The target was a DUF35 domain-containing protein from Alphaproteobacteria.

Target sequence: MTDQAITAVVGESLALDEAAPALLGTRCGDCGSLYYPRVVSCRNPECQDKRVVPARIAGRGRLYSFTIQRYRPPALFALEPWQPYALGLVDVEDGLRVMGIVDAPPDDLRIGMPLRLSTLVVNDDAGTAVVTHSFVPDDRADA

Starting minibinder sequence: RRHPMTEQELDQIVQLVRIIAARNGVTIAQAEEFARYQVGDFVREFFDDPDEAMERILRRLRER

Folding the sequences together gives this model.
């Protein structure tokens, strides 16, 4: 068994030490505005009290829109083996819109399809896996 | 369908670029090149004034 640790790339924005992965964001304690990634103060211009608190972002949602990245990036940034992938906007259940890679065959993607949060290894830096969030089809979500 | 890019969308795009470009020794210029390839089609598809939107992304990548 390897001693390799899994580390979220963006520090405290992705929790991996739970039973399931979770995105970590921020909520305004006054107006309730929700943010991902985290912010240091509320960005609602009508909010007088800009205090924010940590918040876990819903891990299920529906595909709002996507594009297919079909061009191989420069070799320094290419994930091998290279293949096209979808970059999507997902409306998660608490009303926030979250961008992420949609890890599913491009031909299977449909606007409105149910998705759940998952993870994807994007870089393996010096024995530490670098992980970001992704979205996968949610077979158990029935709208 | 297209809309002006919001600050939250900018934050998320910049985060995604940094996550995928996270390697020791990556220069700001390399991260900018990666942003153009990684999210360029997305920016052109979804945002008003995509050249301005991309410049906002690149400017944020130069910040720490």
């Amino acid at each position: 068994m390897t001693d390799q640790a899994i580390t979220a790339v963006v520090g405290e924005s992705l929790a991996l030490d739970e039973a399931a992965p979770a995105l970590l964001g921020t909520r305004c304690g006054d107006c309730g505005s929700l943010y991902y990634p985290r912010v240091v103060s509320c960005r609602n211009p009508e909010c007088q009290d800009k205090r924010v608190v940590p918040a876990r972002i819903a891990g299920r949602g529906r595909l709002y829109s996507f594009t297919i990245q079909r061009y191989r990036p420069p070799a320094l940034f290419a994930l091998e083996p290279w293949q096209p992938y979808a970059l999507g906007l997902v409306d998660v259940e608490d009303g926030l819109r979250v961008m992420g890679i949609v890890d599913a065959p491009p031909d299977d993607l449909r606007i409105g399809m149910p998705l759940r949060l998952s993870t994807l290894v994007v870089n393996d830096d010096a024995g530490t896996a670098v992980v970001t969030h992704s979205f996968v089809p949610d077979d158990r979500a029935d709208a | 369908r297209r809309h002006p890019m919001t600050e939250q969308e900018l934050d998320q795009i910049v985060q995604l670029v940094r996550i995928i470009a996270a390697r020791n020794g990556v220069t700001i210029a390399q991260a900018e090149e990666f942003a153009r390839y990684q999210v360029g089609d997305f920016v052109r598809e979804f945002f008003d004034d995509p050249d301005e939107a991309m410049e906002r992304i690149l400017r944020r990548l130069r910040e720490r």

All structures and binding effects described here were computed, not measured.

As a result of F42L, predicted affinity held. In the binder's second helix, Phe42 had rested against target Leu87, Gly88, Leu89 and Met99, whereas leucine reached only Leu87. The contacts did not explain why covering less of this hydrophobic patch cost so little. The starting design remained the current lead.

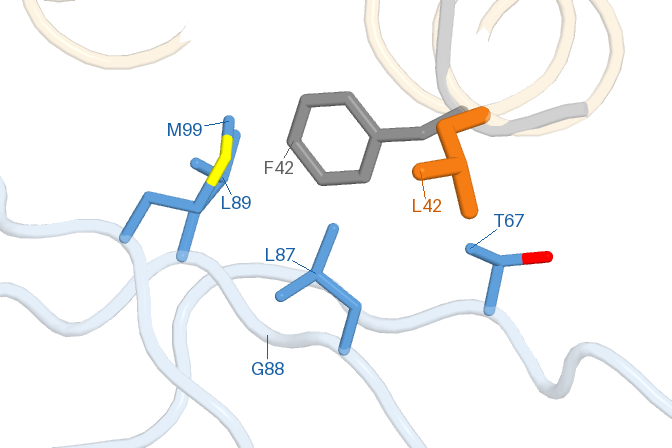
F42L beside target Leu87, Gly88, Leu89 and Met99, with the old side chain gray, the new one orange and target residues blue. The close-ups each come from a single predicted structure, whose polar contacts are dashed; the text goes by what most predictions agree on, which may be fewer bonds.

Introducing F34Y gave no real shift in modelled binding. Both rings lay against target Phe77 from the second helix, so the added hydroxyl appeared tolerated but unhelpful. The binder kept Phe34.

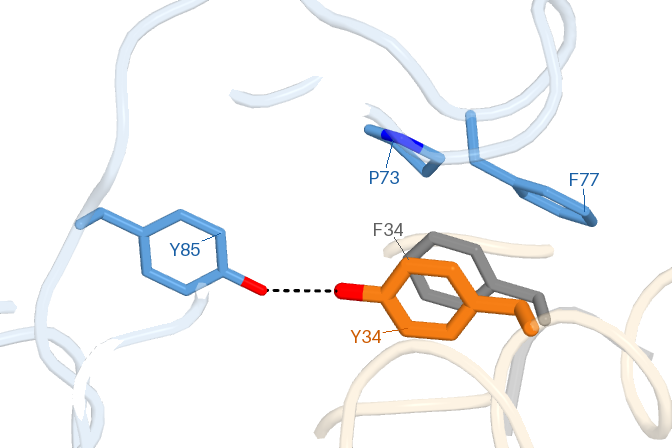
F34Y with target Pro73, Phe77 and Tyr85.

Putting Q8R into the binder's first helix lowered its predicted affinity. Gln8 had leaned on target Tyr35 and hydrogen-bonded to the backbone of target Tyr36. Arginine kept the packing but bonded to the backbone of target Leu34 and Gly95 instead, apparently a poor exchange. The variant was dropped.

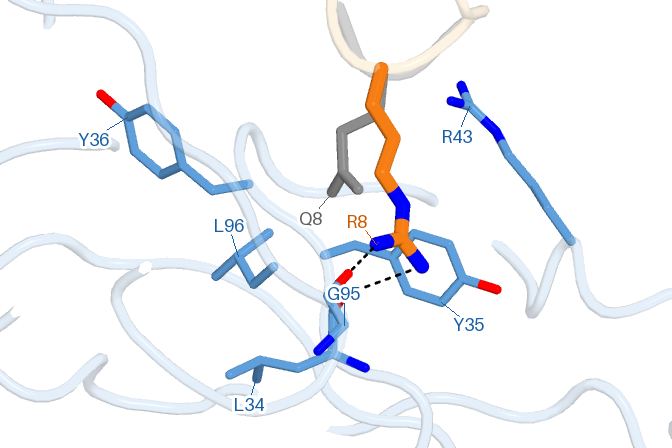
Q8R with target Leu34, Tyr35, Tyr36 and Gly95.

With Q8I included, the binder was predicted to underperform the current lead. Isoleucine still touched target Tyr35, but its side chain could not hydrogen-bond, and binder Phe46 also lost contact with target Thr67. Both replacements of Gln8 gave up the bond to target Tyr36, suggesting that it mattered. Glutamine stayed.

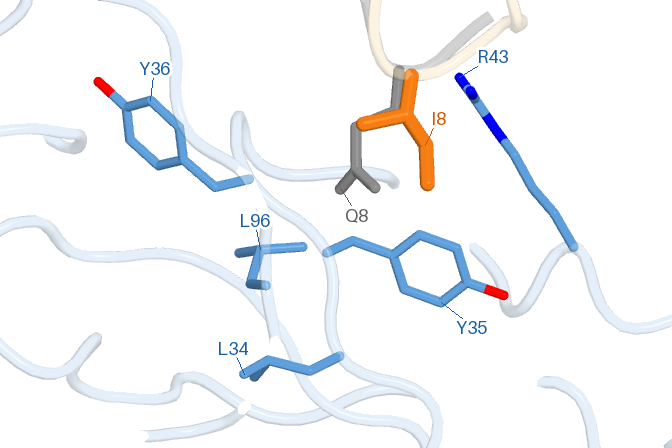
Q8I with target Tyr35 and Tyr36.

As a result of Q12L, predicted affinity fell sharply. Gln12, in the binder's first helix, had hydrogen-bonded to the target backbone at Tyr36, Arg97 and Met99 while nestling against Tyr36 and Pro37. The variant could not be placed reliably on the target and was discarded. Leucine probably left those backbone groups without a polar partner.

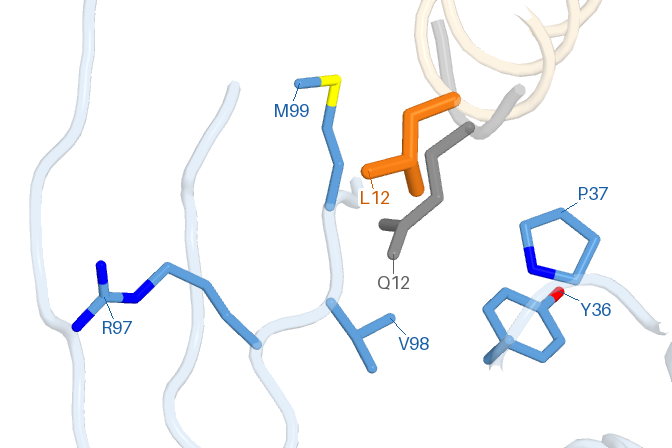
Q12L with target Tyr36, Pro37, Arg97 and Met99.

Introducing Q12K brought a steep decline in computed binding, again with no trustworthy model of the complex. A lysine side chain can donate hydrogen bonds but cannot accept them, and its charge is costly to bury. Together, the two variants suggested a need for the neutral amide of binder Gln12, which was retained.

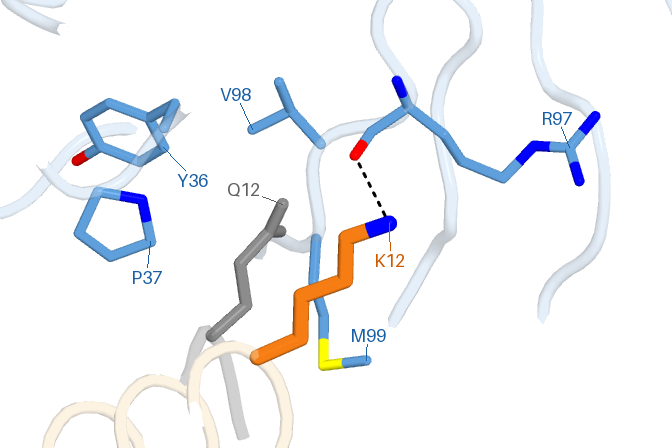
Q12K with target Tyr36, Arg97, Val98 and Met99.

Placing R23T in the loop between the binder's helices left its predicted affinity about the same. Arginine had lain against target Asn123. Threonine bonded to that residue through its own backbone and touched target Val9 and Val122, while binder Tyr37 lost contact with target Pro73. These changes may have cancelled out, and the substitution was not kept.

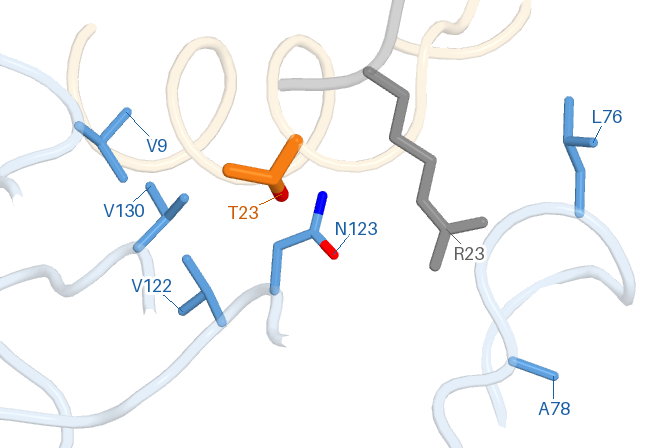
R23T with target Val9, Val122 and Asn123.

With I19V included, the binder was expected to track the current lead closely. The first-helix isoleucine had contacted target Val9 and Val10, while valine met Val9, Val122 and Thr132. Either branched hydrophobic side chain seemed to suit this largely nonpolar spot, and the binder kept Ile19.

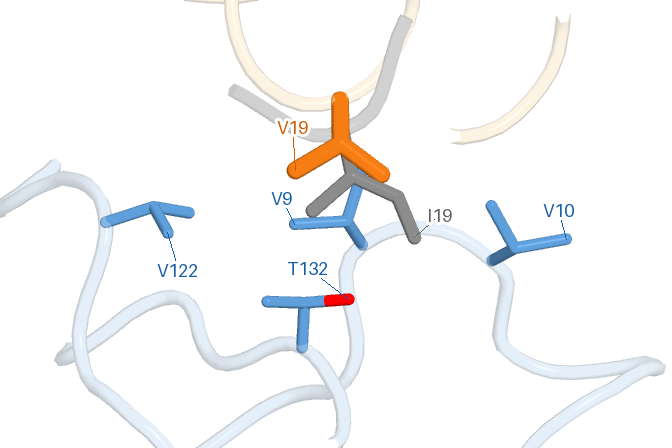
I19V with target Val9, Val10, Val122 and Thr132.

As a result of F46H, predicted affinity increased. Phe46, in the binder's second helix, had covered Ser65, Phe66 and Thr67 on a target strand. Histidine still packed against Phe66 and also hydrogen-bonded to Ser65 and Thr67, so a polar ring probably matched this stretch better. Binder Glu45 gained a hydrogen bond to target Thr67 too, and the backbone of binder Gln38 gained one to target Gln69. This variant became the current lead.

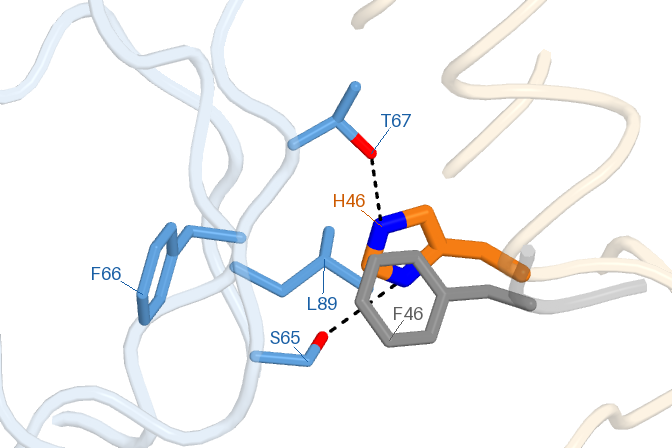
F46H with target Ser65, Phe66 and Thr67.

Adding E45D to that design produced no clear shift in modelled binding. The shorter acid kept the hydrogen bond from the second helix to target Thr67 but lost glutamate's packing against it, which apparently contributed little. The binder kept Glu45.

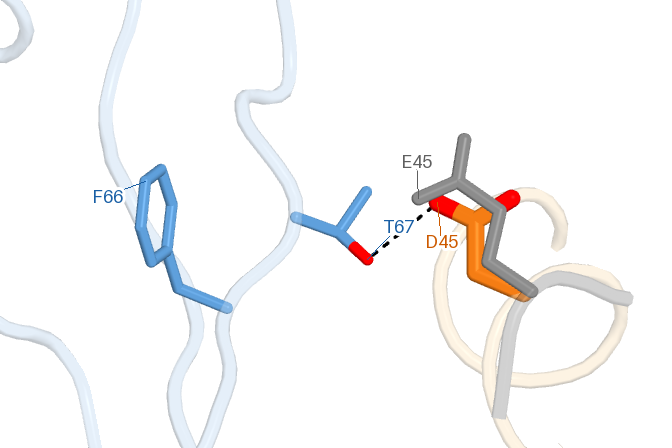
E45D with target Phe66 and Thr67.

Introducing I20R into the binder's first helix raised its predicted affinity. Isoleucine had made no consistent contact with the target, whereas arginine reached target Tyr85. Binder Asn24 and Tyr37 also picked up target Leu79 and Phe77, respectively, although some other packing against target Leu76 and Pro73 was lost. The longer reach plausibly helped, and I20R joined F46H in the current lead.

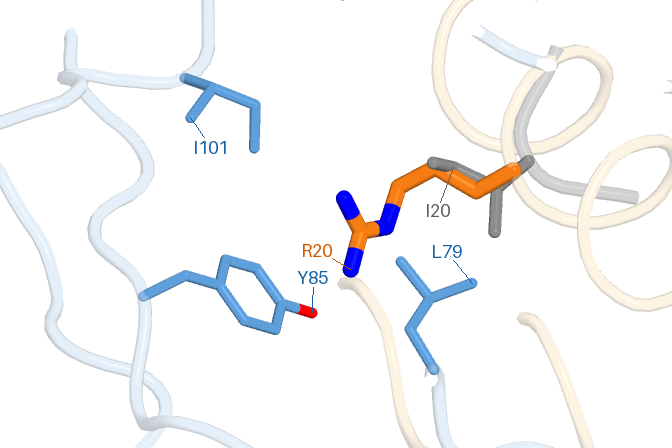
I20R with target Leu79, Tyr85 and Ile101.

With Q30R included, the binder was predicted to stay level with the current lead. Near the start of the second helix, glutamine had only grazed target Leu76 and Phe77, and arginine settled against both. The fuller contact brought no evident benefit, so the substitution was left out.

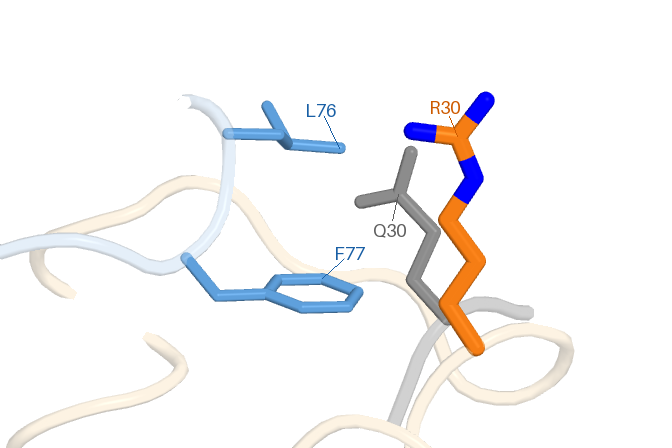
Q30R with target Leu76 and Phe77.

After A29N, computed affinity held steady. Alanine had no regular target partner, while asparagine engaged target Asp3 from the second helix through both side chain and backbone. Hydrogen bonds so near the target's N-terminus may be worth little if that end is mobile and exposed to water. The current lead was unchanged.

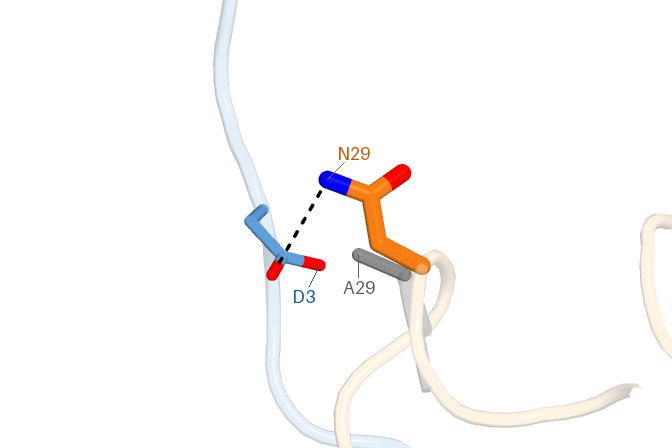
A29N with target Asp3.

Introducing V39F gave an improvement in predicted binding. Valine, in the second helix, had scarcely reached target Leu87, and the larger ring packed against it, probably filling spare hydrophobic space. Among other shifts, binder Glu9 met target Met99, and binder Arg20 gained contact with target Val122 and a hydrogen bond to the backbone of target Phe77. V39F was carried forward with F46H and I20R.

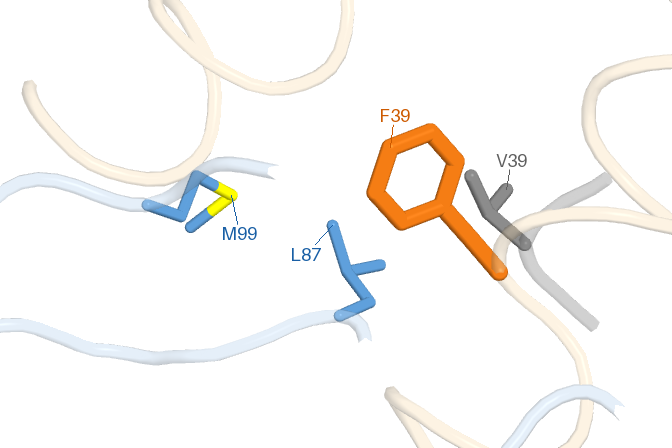
V39F with target Leu87 and Met99.

Putting A31V into the binder's second helix preserved its predicted affinity. Neither side chain made lasting contact with the target, which fit the neutral result despite some packing changes elsewhere. The binder kept Ala31.

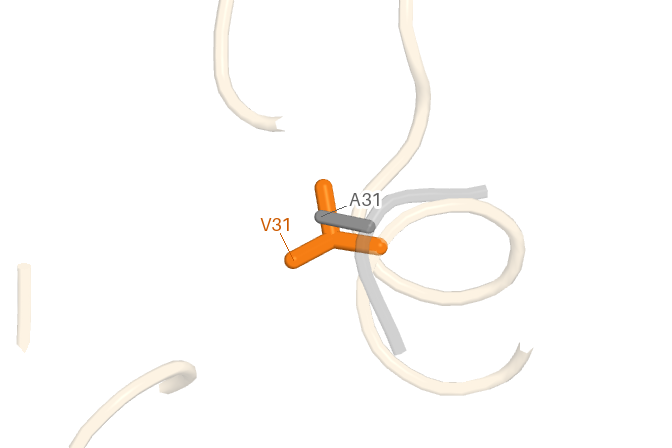
A31V, with no target residue near enough to be drawn.

With Q15N included, the binder was expected to roughly match the current lead. In its first helix, Gln15 had hydrogen-bonded to target Ser13 and Tyr36 and touched Pro37. The shorter asparagine kept only the Pro37 contact, so those bonds appeared dispensable, unlike the ones from binder Gln8 and Gln12. The variant was not adopted.

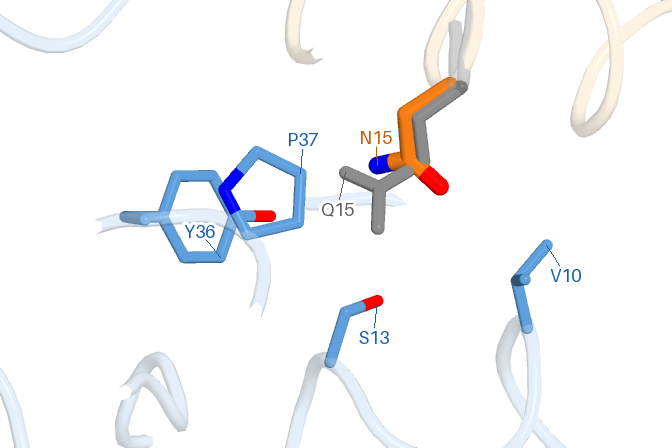
Q15N with target Ser13, Tyr36 and Pro37.

As a result of F34V, predicted affinity decreased. Valine still touched target Phe77, but binder Glu9 and Gln12 lost their packing against target Met99, and binder Ile19 lost target Thr132, despite some gains along the second helix. Since tyrosine had been tolerated here, a large aromatic ring probably covered Phe77 better or helped hold the helices in place. The binder kept Phe34.

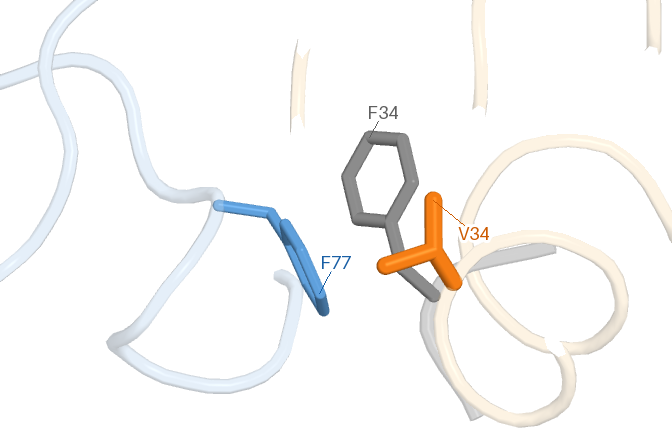
F34V with target Phe77.

Introducing L16Q yielded no appreciable shift in computed binding. Like the first-helix leucine it replaced, glutamine lay against target Met99, and it added a hydrogen bond to target Thr132. Binder Glu9 and Gln12 meanwhile stopped packing against Met99, perhaps offsetting the gain. The substitution was not carried forward.

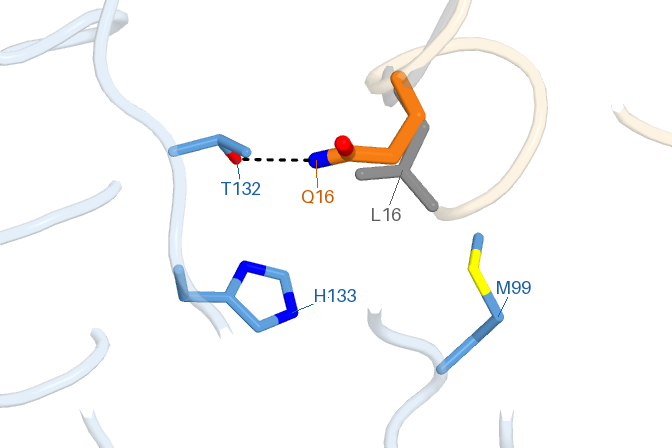
L16Q with target Met99, Thr132 and His133.

The best design overall combined I20R, V39F and F46H. It was predicted to bind far better than the starting design, and its interface was modelled with confidence.

Final sequence: RRHPMTEQELDQIVQLVRIRAARNGVTIAQAEEFARYQFGDFVREHFDDPDEAMERILRRLRER

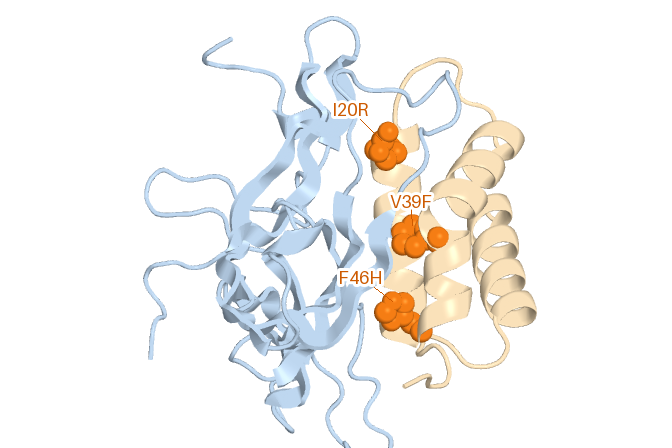
The whole final complex, with the target pale blue, the binder pale orange and the side chains from I20R, V39F and F46H as orange spheres.

Above all, the predictions favored neutral amides in the binder's first helix that could bond to the target backbone: Gln12 to target Tyr36, Arg97 and Met99, and Gln8 to target Tyr36. Further along that helix, they preferred a long arginine at position 20, which ended up reaching target Phe77 and Val122.

In the second helix, they favored an aromatic ring at position 34 against target Phe77, a bulky hydrophobic residue at 39 against target Leu87, and histidine at 46 to hydrogen-bond with target Ser65 and Thr67. Either phenylalanine or leucine served at binder position 42.

The substitutions to avoid, by these predictions, were aliphatic or positively charged residues at binder positions 8 and especially 12, and a small branched residue at 34. New contacts from binder positions 16, 23, 29 and 30 left predicted affinity about where it was, so an added contact alone was a weak reason to keep a substitution.